A binder for this site on the target, a lipoprotein from Pseudomonadota, faces a mixed chemical surface. Nonpolar side chains lie among acidic and basic ones across a helix, a short strand and several loops, so covering the greasy parts risks stripping water from nearby charges. All structures and outcomes here are model predictions, and none has been checked by experiment.

Target sequence: MRKIAVALAFLALTACSKPRPPEGKWEGGYASNGTLVAARVEITADGLVKISAPDITNMQTARPERLQAIREELAADLITAWDTVTPRPFDFDGKTFRKPGEFAPQMEWDKSSNQMTLELYIGANPALPIPLRPVDSFHDSPWPAT

Starting minibinder, 78 residues: LSKNEKLIILVKGLRRGKRIELAIIIKYKFGELRYTVKDAEGWFILIENEVLEDEIESTVRDVIKKYLEGEPEIEVLQ

The two are predicted to dock like this:
Amino acid sequence: MRKIAVALAFLALTACSKPRPPEGKWEGGYASNGTLVAARVEITADGLVKISAPDITNMQTARPERLQAIREELAADLITAWDTVTPRPFDFDGKTFRKPGEFAPQMEWDKSSNQMTLELYIGANPALPIPLRPVDSFHDSPWPAT
Amino acid sequence: LSKNEKLIILVKGLRRGKRIELAIIIKYKFGELRYTVKDAEGWFILIENEVLEDEIESTVRDVIKKYLEGEPEIEVLQ
Repeated sequence: MRKIAVALAFLALTACSKPRPPEGKWEGGYASNGTLVAARVEITADGLVKISAPDITNMQTARPERLQAIREELAADLITAWDTVTPRPFDFDGKTFRKPGEFAPQMEWDKSSNQMTLELYIGANPALPIPLRPVDSFHDSPWPAT
Repeated sequence: LSKNEKLIILVKGLRRGKRIELAIIIKYKFGELRYTVKDAEGWFILIENEVLEDEIESTVRDVIKKYLEGEPEIEVLQ
């Protein structure tokens, strides 16, 4: 009786160790050293990943009014592109989302804060770590109000 | 190239012993002519950057030389 119960508890623990991805929406942007990108991520109930960052651009010398216009265009493109993004499977290990391919992005989920980091293109340029915050609904602007 | 027009150049060739396809996308954006490069999955290879119209051909050749080996197959889409 006791030995059978202990064995069943071990089987239950091993069966419950498989990590499950979070379901939700994340949005954000990166604006540093003249590089700008706006992004959205959604993870569906089926665990498929939608990633959109339609523009990654370098505007290192742009004046403030030009930078504002660029941010507005990035936001508009993000909205327009979203409906064409294909949900795709990623390998998830409890923290990191991975997909095969030299140019495939990675994502890292911080379970304690529910924040997501989208890492775009690691091969020929430095990876762009795009911080994404969880949202209930996507906003017209992906950046915080600052 | 007009302000509403984009140019997509598909390039197929070898990279590190594997056949790959790149898309070089050239269009007006932010009031400038700009280019970027994506793979067959749609993932970014290059950050979008400015290009002058008379530099398009040399820019395409530079991308091909950087990422592909040998003689690539090139197809221009409108």

## Variant 1: I45V

Against the running best, here the starting design, the I45V variant loses heavily on predicted affinity. Binder Ile45 sits in a loop and rests against target Phe103. Valine is one carbon shorter and may fill that space less well, but the variant cannot be placed reliably on the target, so its contacts are unknown.

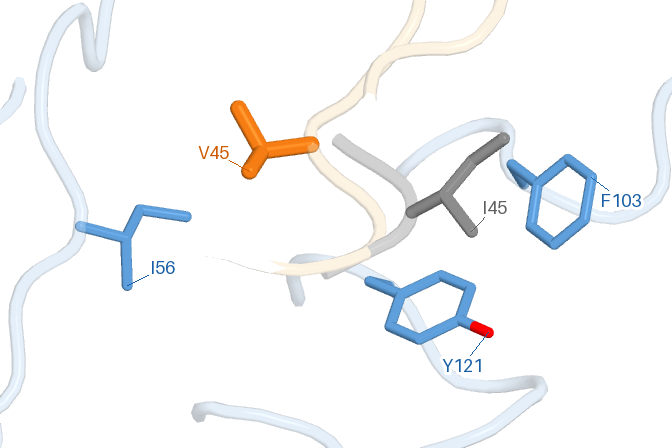
I45V laid onto the earlier design's pose, with the old side chain gray, the new one orange, and target Ile56, Phe103 and Tyr121 blue. Throughout, dashed lines are the polar contacts of just the one model drawn; only those that persist from model to model count as bonds in the text.

## Variant 2: K29N+F30L

Swapped into the running best, K29N+F30L severely impairs modelled binding. Binder Lys29, on the second strand, forms salt bridges with target Asp55 and Asp77, while the adjoining loop residue Phe30 lies against target Thr57, Met59, Ile70 and Glu73. No dependable complex emerges, and the effects of losing the charge and the ring cannot be separated.

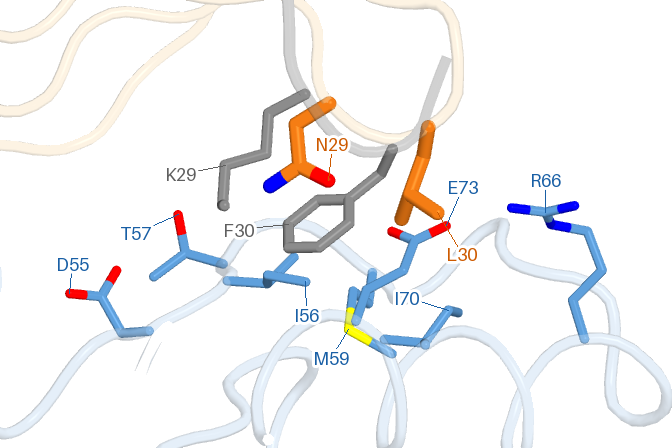
K29N+F30L with target residues including Asp55, Thr57, Met59, Ile70 and Glu73.

## Variant 3: I45L

I45L yields a binder predicted to be about equivalent to the running best. Leucine matches isoleucine in size and still meets target Phe103, suggesting that this contact tolerates different branching. The binder keeps Ile45.

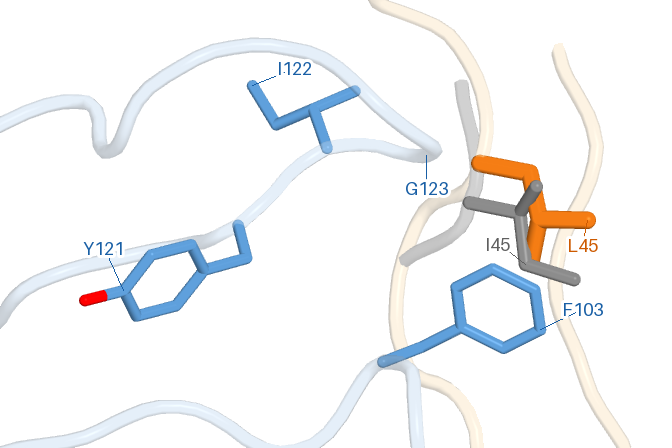
I45L beside target Phe103, Tyr121, Ile122 and Gly123.

## Variant 4: K29F

K29F is expected to be highly detrimental to binding relative to the running best. No reliable bound arrangement is found. Phenylalanine cannot pair with target Asp55 or Asp77 as lysine does, and a nonpolar ring probably suits this acidic patch poorly.

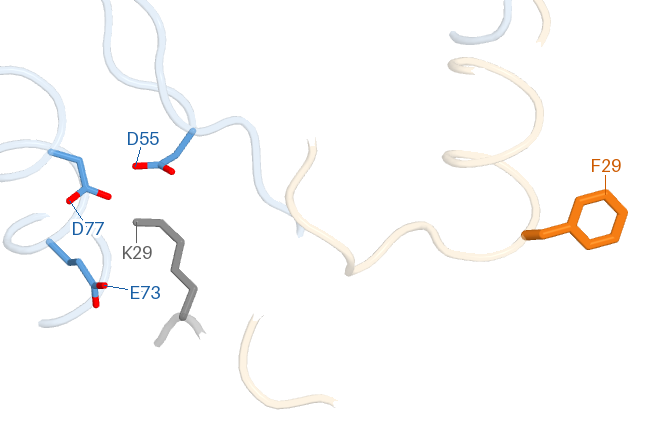
K29F laid onto the earlier design's pose, near target Asp55, Glu73 and Asp77.

## Variant 5: E32P+R34I

If E32P+R34I is introduced, binding is predicted to weaken sharply. On the binder's third strand, Glu32 pairs with target Arg66, and Arg34 hydrogen-bonds to target Thr57 and the Asn58 backbone. Neither new side chain can do this, and proline may distort the strand. The variant's placement is uncertain, and either replacement could be responsible.

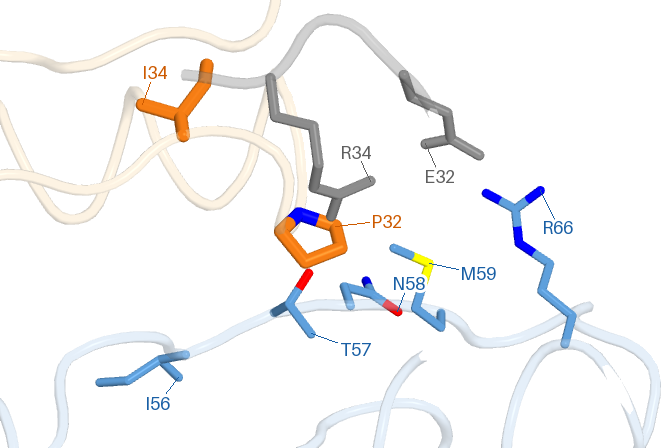
E32P+R34I laid onto the earlier design's pose, near target Thr57, Asn58, Met59 and Arg66.

## Variant 6: I45V+I47P

In the computational screen, I45V+I47P is predicted to strengthen binding. Binder Val45 keeps the contact with target Phe103. In the same loop, Pro47 touches only target Ile56, where isoleucine also reached Thr57 and Asn58. Binder Asn49 gains a hydrogen bond to target Asn58, while binder Arg34 loses its bond to target Thr57.

Since I45V alone fares badly, proline evidently changes its context, perhaps by stiffening the loop. Both replacements enter the running best.

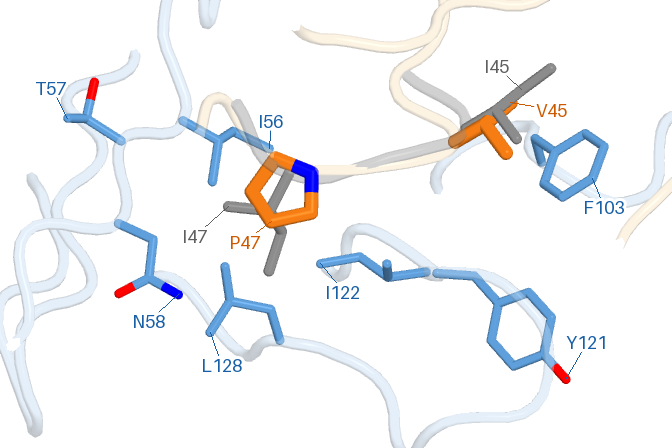
I45V+I47P with target residues including Ile56, Thr57, Asn58 and Phe103.

## Variant 7: R15Q+F30Y

Against the running best, R15Q+F30Y loses by a wide margin on computed affinity. Binder Arg15, on the first strand, forms a salt bridge with target Glu102, which glutamine only grazes. Binder Tyr30 keeps the phenylalanine's contacts, though the binder shifts on the target. The lost charge is a plausible cause, but the added hydroxyl cannot be excluded.

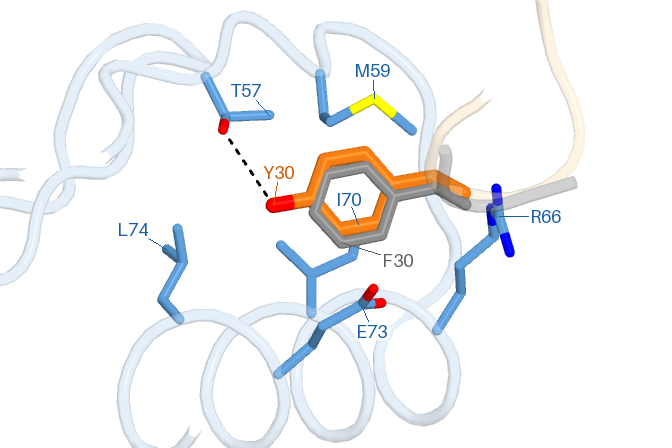
F30Y among target Thr57, Met59, Arg66, Ile70, Glu73 and Leu74.

## Variant 8: R16N

Swapped into the running best, R16N does not appreciably alter predicted binding. This binder loop position gives up its salt bridge with target Glu102. That pairing may be dispensable, or offset by gains such as a backbone hydrogen bond between binder Val45 and target Gly123. The binder keeps Arg16.

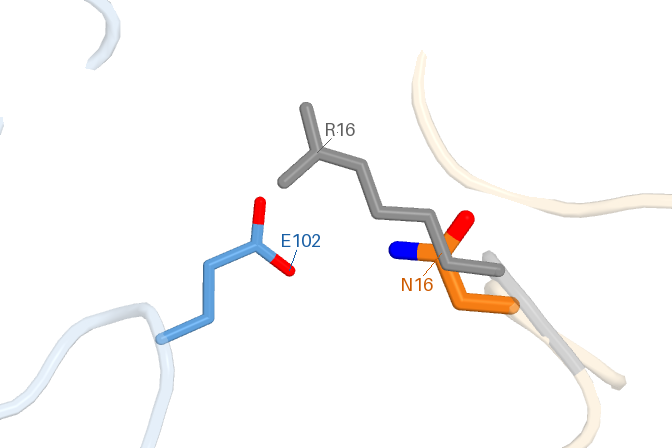
R16N beside target Glu102.

## Variant 9: N49H

N49H yields a looser binder in the model. Asn49, on the binder's fourth strand, nestles against target Asn58 and hydrogen-bonds to it, whereas histidine hardly makes contact. The compact amide appears to fit better than the ring.

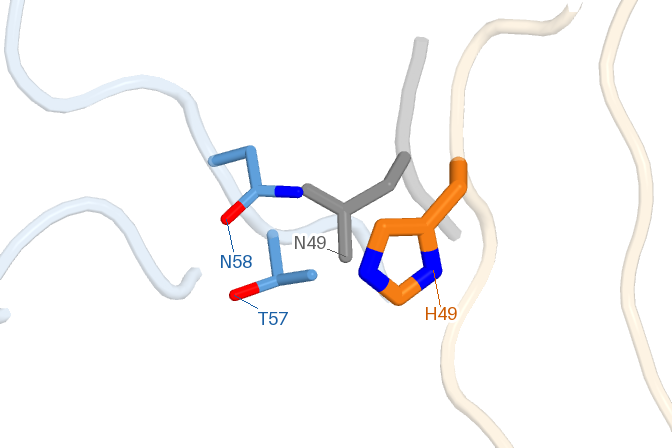
N49H beside target Thr57 and Asn58.

## Variant 10: R34S

R34S is expected to be detrimental to binding relative to the running best. Binder Arg34 reaches the backbone of target Asn58, but serine, probably too short, finds no lasting partner. Despite new contacts elsewhere, the salt bridge between binder Glu32 and target Arg66 also disappears.

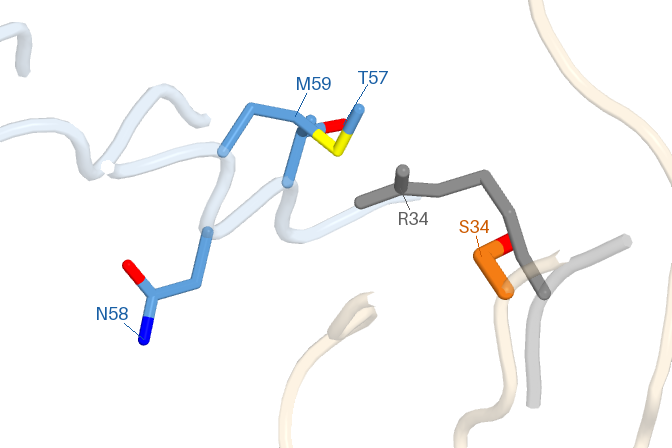
R34S near target Thr57, Asn58 and Met59.

## Variant 11: E48L

If E48L is introduced, modelled binding weakens greatly. Binder Glu48, on the fourth strand, pairs backbone to backbone with target Ile56 and Asn58 and hydrogen-bonds to target Thr57, but sits near the like charge of target Asp55. Leucine removes that repulsion, yet no trustworthy complex results, suggesting that the position needs a polar side chain.

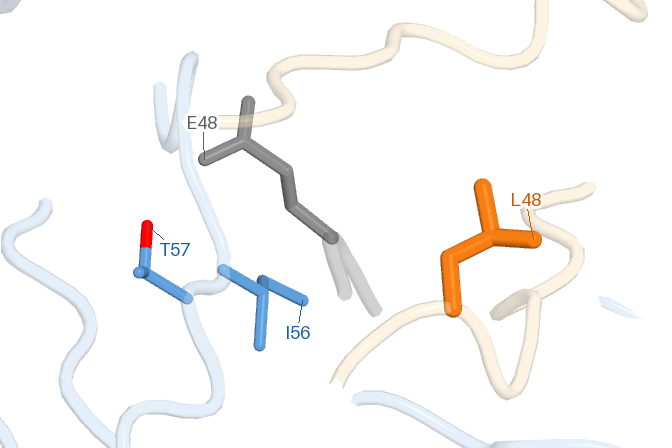
E48L laid onto the earlier design's pose, beside target Ile56 and Thr57.

## Variant 12: V45K

In the screen, V45K is predicted to weaken binding drastically. The binder no longer settles into a convincing position. A charged side chain is probably costly where valine makes nonpolar contact with target Phe103.

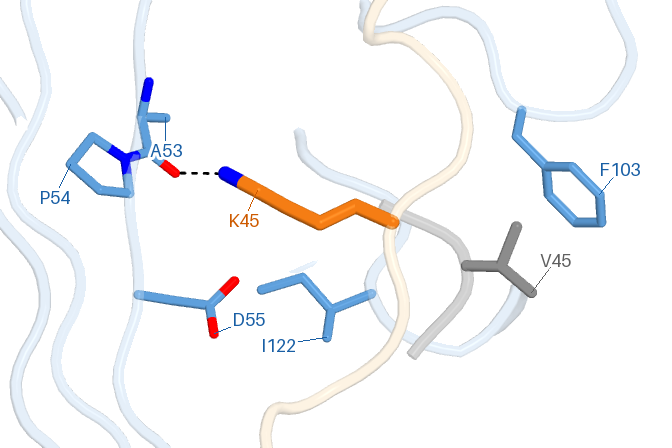
V45K with target Ala53, Pro54, Asp55, Phe103 and Ile122.

## Variant 13: R34N

Against the running best, R34N loses on predicted affinity. As with serine, the bond to the target Asn58 backbone goes, and binder Glu32 parts from target Arg66. Polarity alone seems insufficient without arginine's reach or charge.

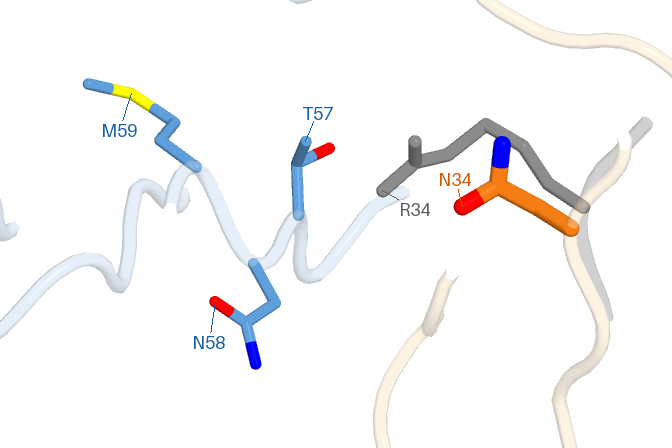
R34N near target Thr57, Asn58 and Met59.

## Variant 14: F30L

Swapped into the running best, F30L impairs computed binding. Leucine still meets Ile70 and Glu73 on the target helix and adds Ala69, but loses target Thr57 and the backbone hydrogen bond to target Arg66. The larger ring probably spans the target's helix and strand better.

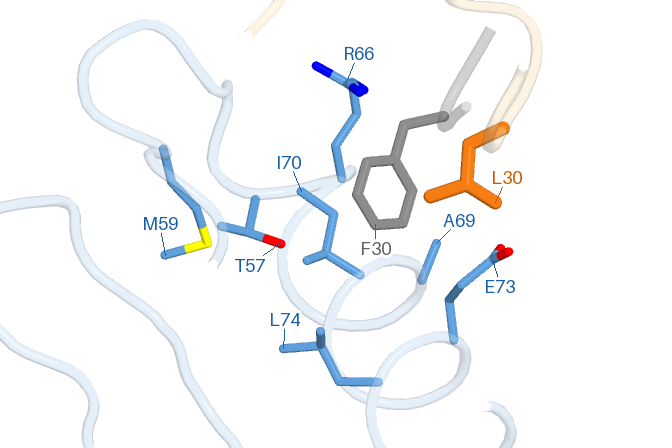
F30L among target residues including Thr57, Arg66, Ala69, Ile70 and Glu73.

## Variant 15: F44I+N49K

F44I+N49K yields a binder predicted to be looser than the running best. Binder Phe44, in a loop, covers target Pro54, Asp55 and Ile56, while isoleucine only brushes the surface. Binder Lys49 loses the asparagine's hydrogen bond to target Asn58. Either loss could explain the result.

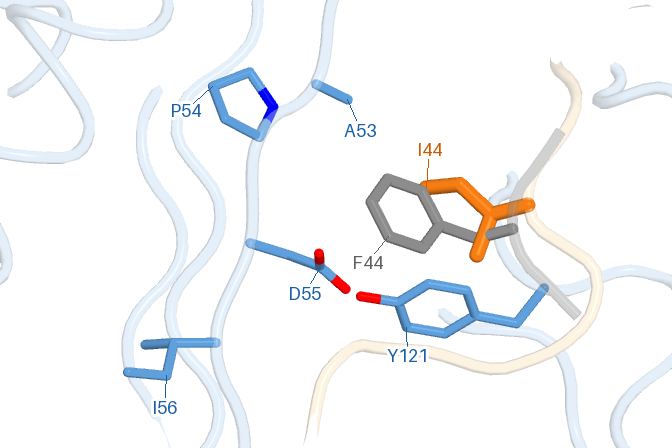
F44I with target Ala53, Pro54, Asp55, Ile56 and Tyr121.

## Variant 16: E48S

E48S is expected to be beneficial for binding relative to the running best. Serine preserves the backbone pairing with target Ile56 and Asn58 and hydrogen-bonds to target Asp55, plausibly turning a repulsion into an attraction. Binder Lys29 trades target Asp55 for Glu73, and binder Val45 gains a backbone bond to target Gly123. Ser48 is carried forward.

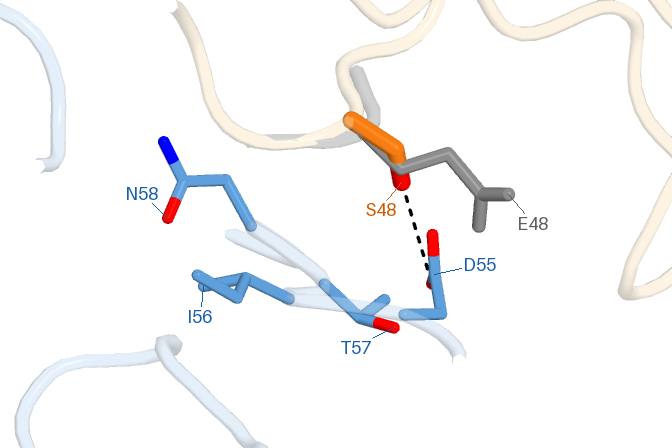
E48S beside target Asp55, Ile56, Thr57 and Asn58.

## Variant 17: V45I+S48P

If V45I+S48P is introduced, predicted binding falls steeply. Binder Ile45 still meets target Phe103 but lacks the bond to target Gly123. Binder Pro48 leans on target Ile56, with serine's hydrogen bonds gone. Proline has no backbone NH, so broken strand pairing is a likely cause, although the replacements are not separated here.

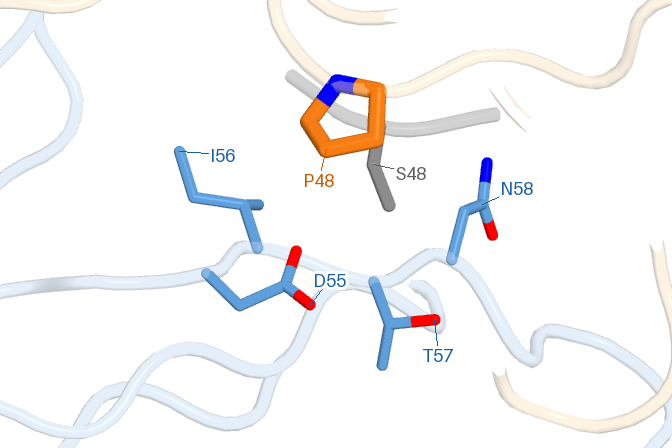
S48P beside target Asp55, Ile56, Thr57 and Asn58.

## The final design

The best design overall is variant 16, carrying I45V+I47P+E48S. It is predicted to bind far better than the start, with a confidently modelled interface.

Final sequence: LSKNEKLIILVKGLRRGKRIELAIIIKYKFGELRYTVKDAEGWFVLPSNEVLEDEIESTVRDVIKKYLEGEPEIEVLQ

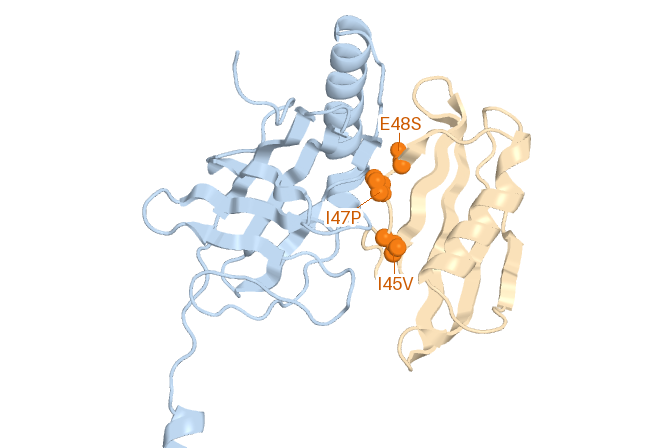
The whole final complex, with the target pale blue, the binder pale orange and the side chains changed by I45V+I47P+E48S as orange spheres.

## What this target wants

The predictions favor a binder that pairs its backbone with the target strand from Ile56 to Asn58. They prefer a small hydrogen-bonding serine at binder position 48, flanked by Pro47 and Asn49, with the long side chain of binder Arg34 reaching the same strand.

Toward the target helix, they favor binder Phe30 for packing and a positive Lys29 for the acidic residues. Target Phe103 suits an aliphatic residue at binder position 45, with valine favored only alongside Pro47. Binder Arg15, Glu32, Trp43 and Phe44 supply further salt bridges and aromatic packing, though no variant isolates their worth.

On the binder, the predictions argue against lysine at 45, a nonpolar ring at 29, shorter side chains at 30 or 34, and histidine at 49. At 48, they disfavor an acid, a bulky nonpolar group and probably proline.